# Minibinder variants against a DUF6673 domain-containing protein

The starting design is an 89-residue helical minibinder that lays its first helix against the target, a DUF6673 domain-containing protein. All structures and binding outcomes here are computed, and none is measured.

Target sequence: MKINGIEFEFDAYDLEDVEKAQKEMNKVVAALKNPPRNFNRIEGIKYTVKIVGDCLDNIFGKGSAEKVFKGKTNMKLALKSFEEIAIGMQEQDAEFNKEIETTREKYSPNRAERRNNRYNKKNKK

Starting design: SPDEDLVAFYLVQVLGIIMSLVFFYRKNKKKRKEADKEAKEEIKKRTGGNLEILKELLPYAKEISKVSPVGKAAYKILKELIKEVEKEQ

Helix 1 runs from the target loop around P35 and F39 to a hydrophobic surface that includes target L32, L79 and F82. Helix 2 reaches target K33, while helix 3 and the start of helix 4 sit by target K76 and E83. Below, residues belong to the binder unless marked as the target's. Each round is made from, and compared with, the baseline: the best design so far.

Round 1. F9D and I17Q alter helix 1, where F9 rests on target P35, P36 and R37, and I17 on target K33. The predicted verdict is a large loss. No reliable pose emerges, probably because polar groups replace hydrophobic packing, though the two mutations cannot be judged separately.

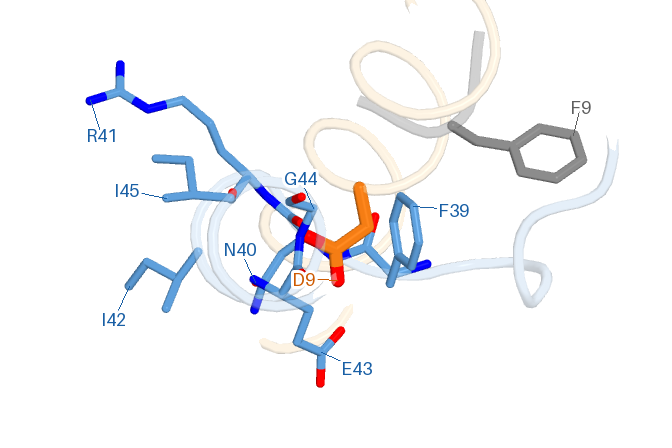
F9D overlaid on the baseline pose near target F39 to I45, with the old side chain gray, the new one orange and target residues blue. Dashes in these pictures mark polar contacts in a single prediction; a bond that most other predictions lack is treated as absent in the text.

Round 2. Q13R and M19I change two helix 1 residues, the first touching target P35 and the second target L32 and F82. Predicted affinity turns out far lower. The binder cannot be placed with confidence. One possible cause is the new positive charge near target K33 and R37.

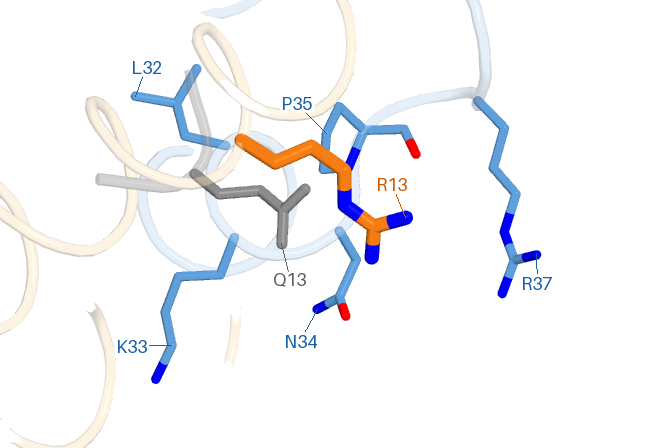
Q13R overlaid on the baseline pose near target K33, P35 and R37.

Round 3. E4W replaces a helix 1 glutamate that grazes target R41, and Q13L replaces the glutamine on target P35. Modelled affinity decreases sharply against the baseline. With no dependable pose, contacts cannot show which mutation is responsible.

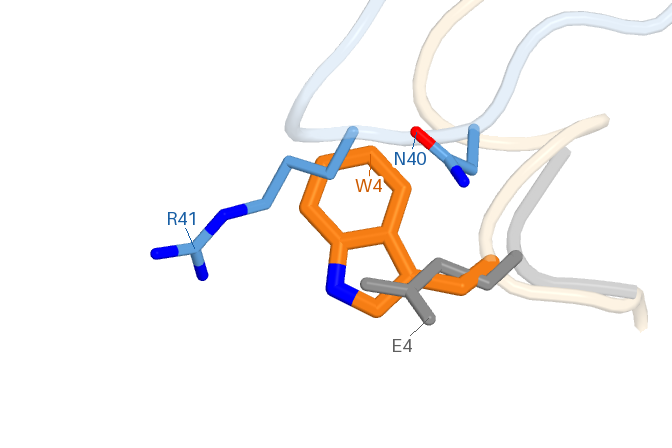
E4W overlaid on the baseline pose near target N40 and R41.

Round 4. F9Y adds a hydroxyl to the ring lying on target P35, P36 and R37. The variant gives a predicted affinity gain and becomes the baseline. Y9 keeps target P35 and R37, and elsewhere R26 meets target Q90. Tyrosine may suit this partly polar loop by keeping a ring against proline while offering a polar tip.

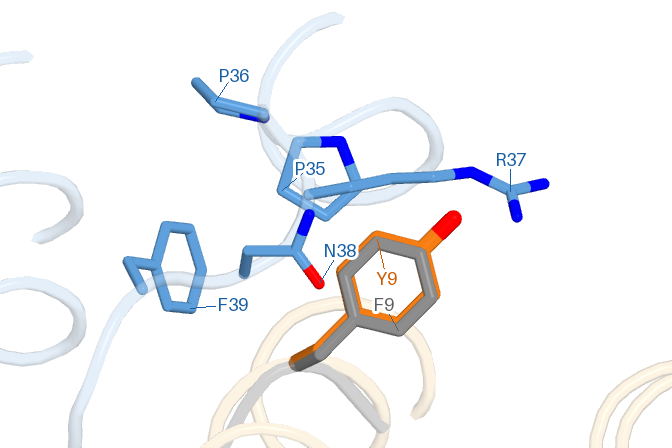
F9Y beside the target loop from P35 to F39.

Round 5. V67K replaces a helix 3 valine that leans on target K76. Once it is introduced, the design is predicted to bind more weakly. K67 makes no lasting contact. Valine probably fits against the target lysine's hydrocarbon stem, whereas a second lysine brings repulsion.

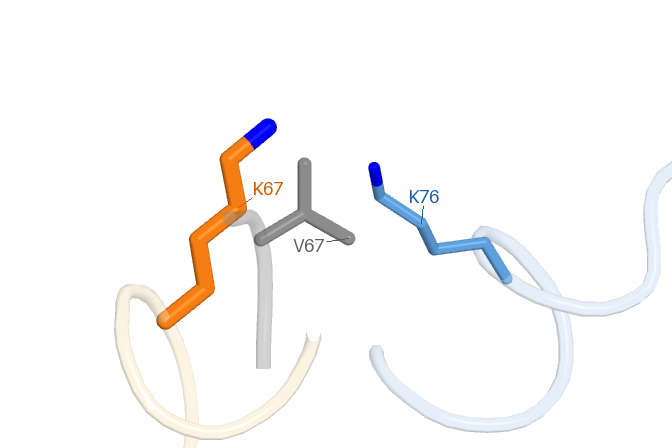
V67K beside target K76.

Round 6. E63Q removes the charge from a helix 3 residue that forms a salt bridge with target K76. With this mutation, computed affinity falls. Q63 only brushes the lysine. Since the two side chains are similar in size, the charge is likely what matters.

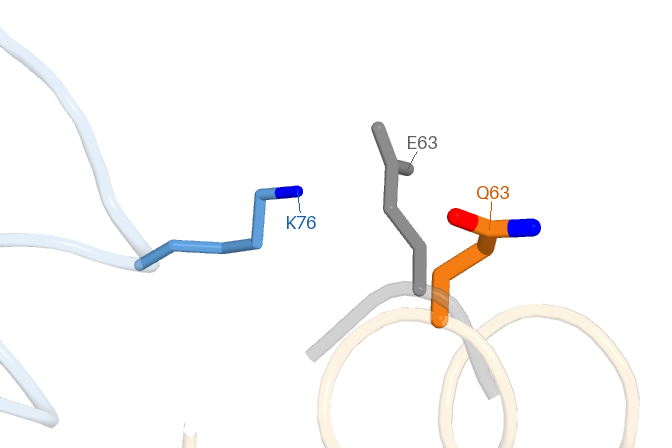
E63Q beside target K76.

Round 7. M19I, now alone, replaces the methionine lying against target L32, L79 and F82. The predicted verdict is roughly neutral, and the baseline keeps M19. I19 retains only target F82, while Q13 picks up target K33. This tolerance points to Q13R, or the combination, as the problem in round 2.

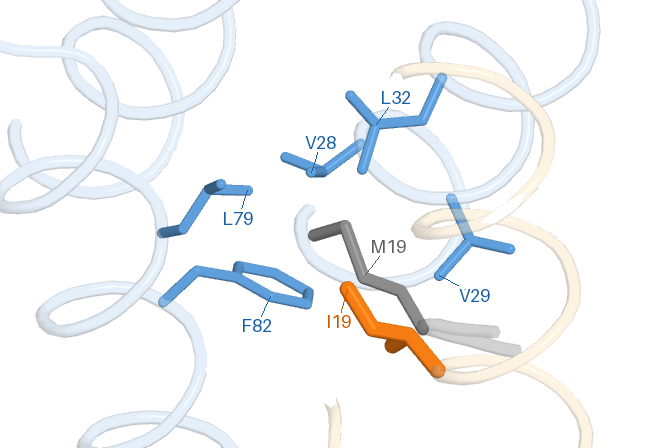
M19I among target V28, V29, L32, L79 and F82.

Round 8. A8L enlarges a helix 1 residue touching target F39 and R41. Predicted affinity turns out about unchanged, so A8 stays. L8 keeps both neighbours, and E4 gains a salt bridge to target R41, but I64 loses target L79. These changes may offset each other.

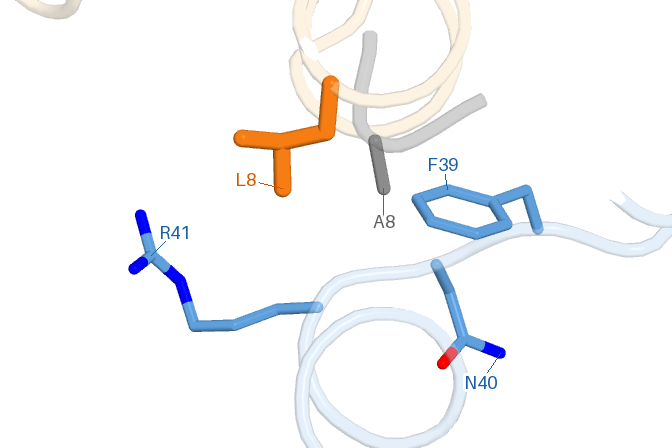
A8L beside target F39, N40 and R41.

Round 9. G16A adds a methyl group where helix 1 skims target V29, L32 and K33. Relative to the baseline, expected affinity decreases greatly. A16 presses on target L32 and K33, and S20 gains a hydrogen bond to that lysine. However, Y9, I17 and M19 lose target R37, K33 and L32, respectively. The methyl probably acts as a wedge, disturbing packing along the helix.

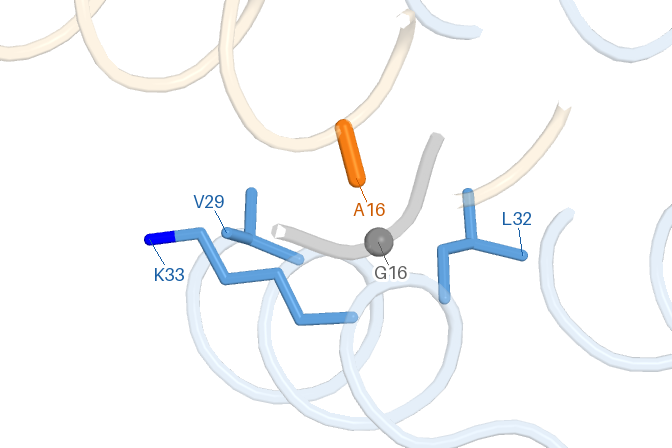
G16A facing target V29, L32 and K33.

Round 10. D5W replaces a helix 1 aspartate on target F39 and N40, and R46D replaces the helix 2 arginine that hydrogen-bonds to the backbone of target K33. The variant shows a large predicted affinity loss. It has no convincing pose. Aspartate cannot donate the arginine's hydrogen bond, and tryptophan may crowd the target loop, so either could be responsible.

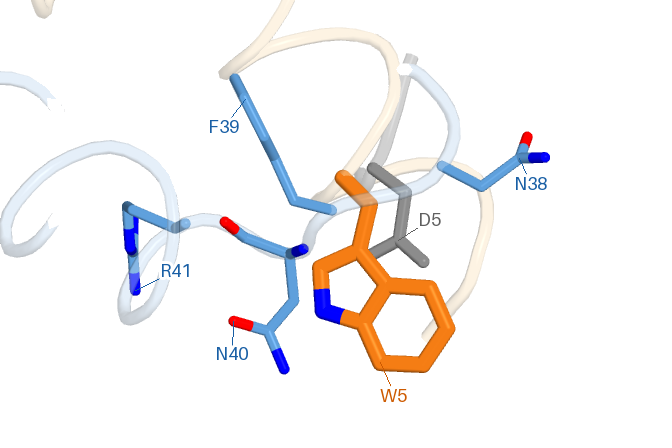
D5W overlaid on the baseline pose near target N38 to R41.

Round 11. I17W puts a large ring in place of the isoleucine against target K33. Once it is introduced, the design becomes a far weaker binder in the prediction. W17 still touches that lysine, so the contacts do not explain the drop, although bulk is a plausible cause.

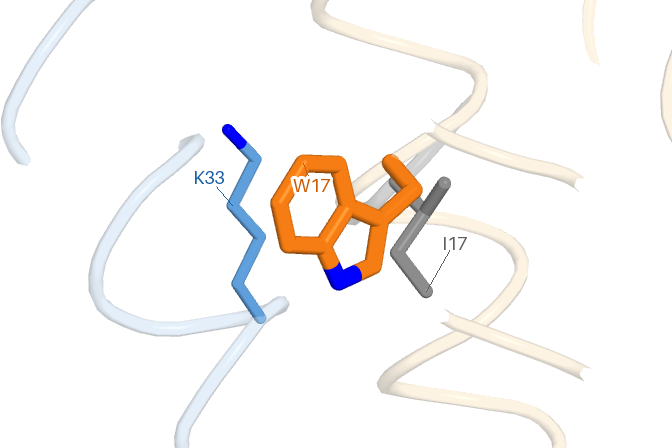
I17W beside target K33.

Round 12. Y9K and F24M remove two rings from helix 1, the first on target P35 and R37, the second on target N26. With these mutations, modelled affinity falls. The pose shifts, leaving K9 on target P35 and F39, and M24 on target M25, V29 and F82. Losing the tyrosine ring may contribute, but neither mutation is isolated.

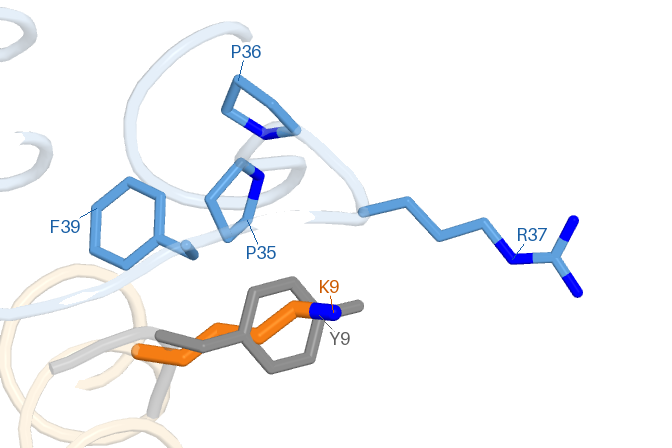
Y9K beside target P35, P36, R37 and F39.

Round 13. Y9L exchanges the ring on target P35 and R37 for a branched aliphatic side chain. The computed verdict is a large loss. L9 touches target P35 and F39 but no longer target R37. Hydrophobicity alone seems insufficient, and the loop probably prefers a flat aromatic face.

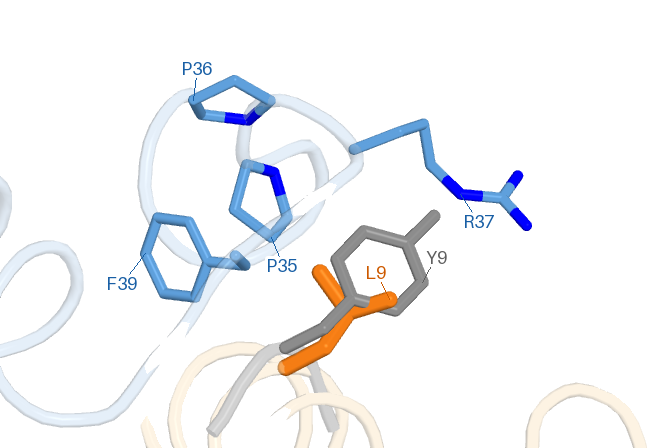
Y9L beside target P35, P36, R37 and F39.

Round 14. I17E puts an acid where isoleucine meets target K33. Predicted affinity turns out much lower. No reliable pose forms, despite the possibility of a charge pair. Together with I17W, this suggests that the position needs a moderately sized hydrophobic group against the lysine's stem.

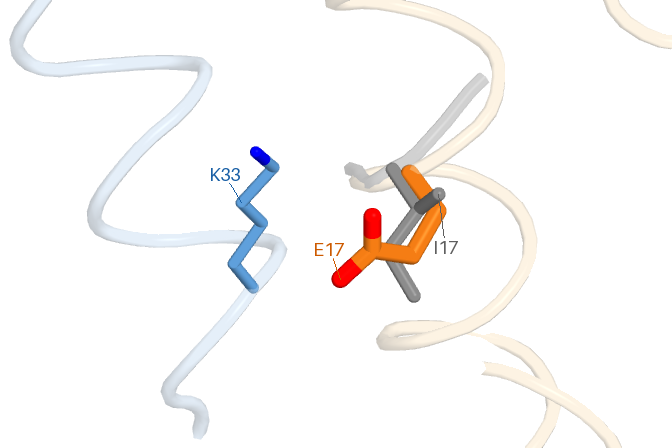
I17E beside target K33.

Round 15. S68W replaces the loop serine between helices 3 and 4, which hydrogen-bonds to target E83. Computed affinity decreases steeply from the baseline. The binder's placement becomes uncertain, perhaps because this short turn has no room for tryptophan.

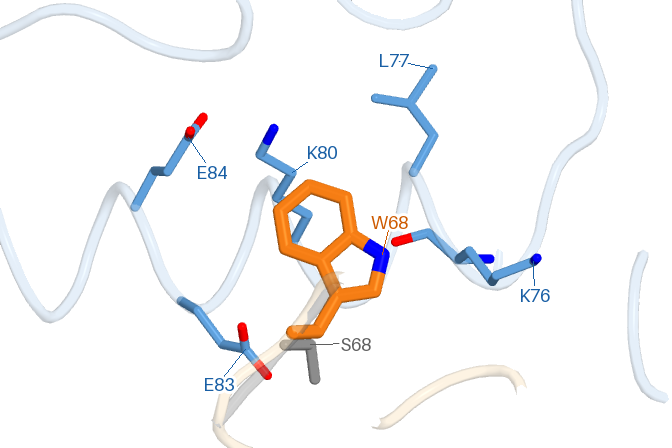
S68W overlaid on the baseline pose near target K76, K80, E83 and E84.

Round 16. S20E lengthens and charges a helix 1 residue that only just reaches target V29. The variant yields a predicted affinity gain, and S20E joins F9Y in the baseline. E20 rests on target V29 and forms a salt bridge with target K33, the likely source of the gain. Unlike position 17, this site can apparently offer a charge without giving up hydrophobic packing. F23 also moves from target M25 to target E83, and R46 comes against target K33 despite their like charges.

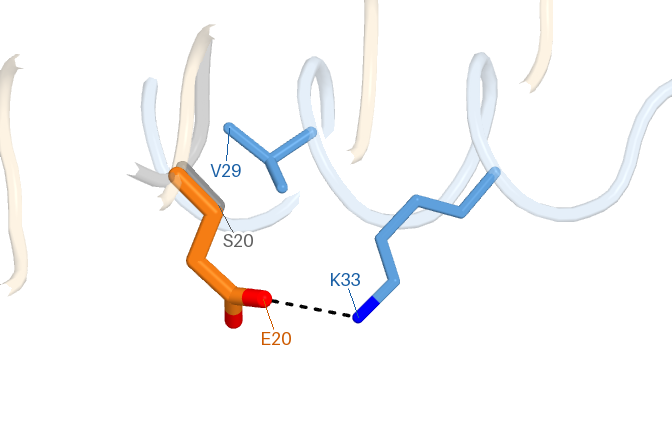
S20E beside target V29 and K33.

Round 17. A35K changes a helix 2 residue with no stable target contact, and P69L changes the proline that opens helix 4 and touches target E83. Once both are introduced, the design is predicted to bind more tightly, and both are kept. K35 still has no lasting contact, while L69 lies against target E83 and hydrogen-bonds to it through its backbone. M19 gains target V29, R46 draws back from the charge of target K33, and S68 loses its bond to target E83. Leucine supplies a backbone NH that proline lacks, which may explain the gain, but A35K could also contribute.

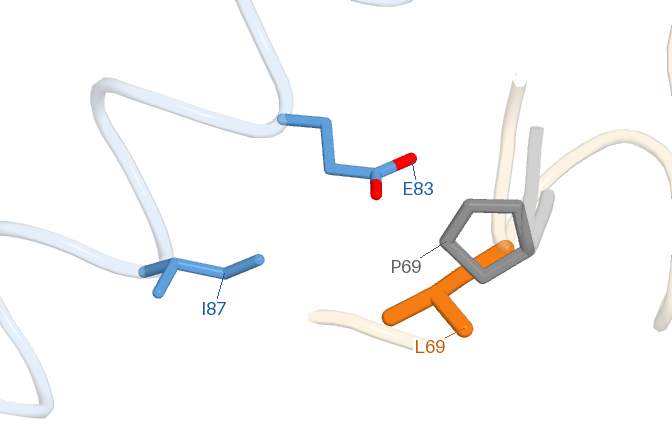
P69L beside target E83 and I87.

The best design overall carries F9Y, S20E, A35K and P69L. It is predicted to bind far better than the start, and its interface is modelled with confidence.

Final design: SPDEDLVAYYLVQVLGIIMELVFFYRKNKKKRKEKDKEAKEEIKKRTGGNLEILKELLPYAKEISKVSLVGKAAYKILKELIKEVEKEQ

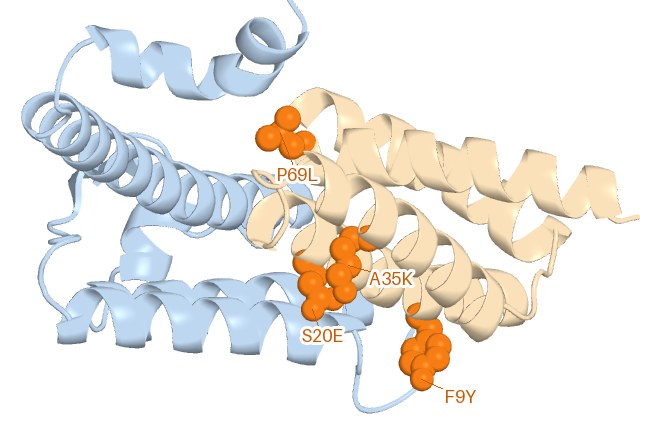
The final complex, with the target pale blue, the binder pale orange and the side chains that differ from the start as orange spheres.

The predictions favor a binder whose first helix carries most of the interface. They prefer an aromatic residue at position 9, tyrosine above phenylalanine, against target P35 and R37. Around target K33, they favor glycine at 16 for close approach, isoleucine at 17 for packing and glutamate at 20 for a salt bridge. V12, L15, M19, F23 and F24 cover the hydrophobic surface that includes target V29, L32, L79 and F82. Leucine at 8 and isoleucine at 19 are tolerated without clear benefit.

Beyond that helix, the predictions favor an acid at 63 and a small hydrophobic residue at 67 around target K76, and possibly a free backbone NH at 69 for target E83. They disfavor removing the ring at 9, enlarging 16, placing bulk or an acid at 17, neutralizing 63, and putting lysine at 67 or tryptophan at 68. Mutations at E4, D5, Q13 and R46 lose only as parts of pairs, so keeping those residues is a cautious choice on weaker evidence.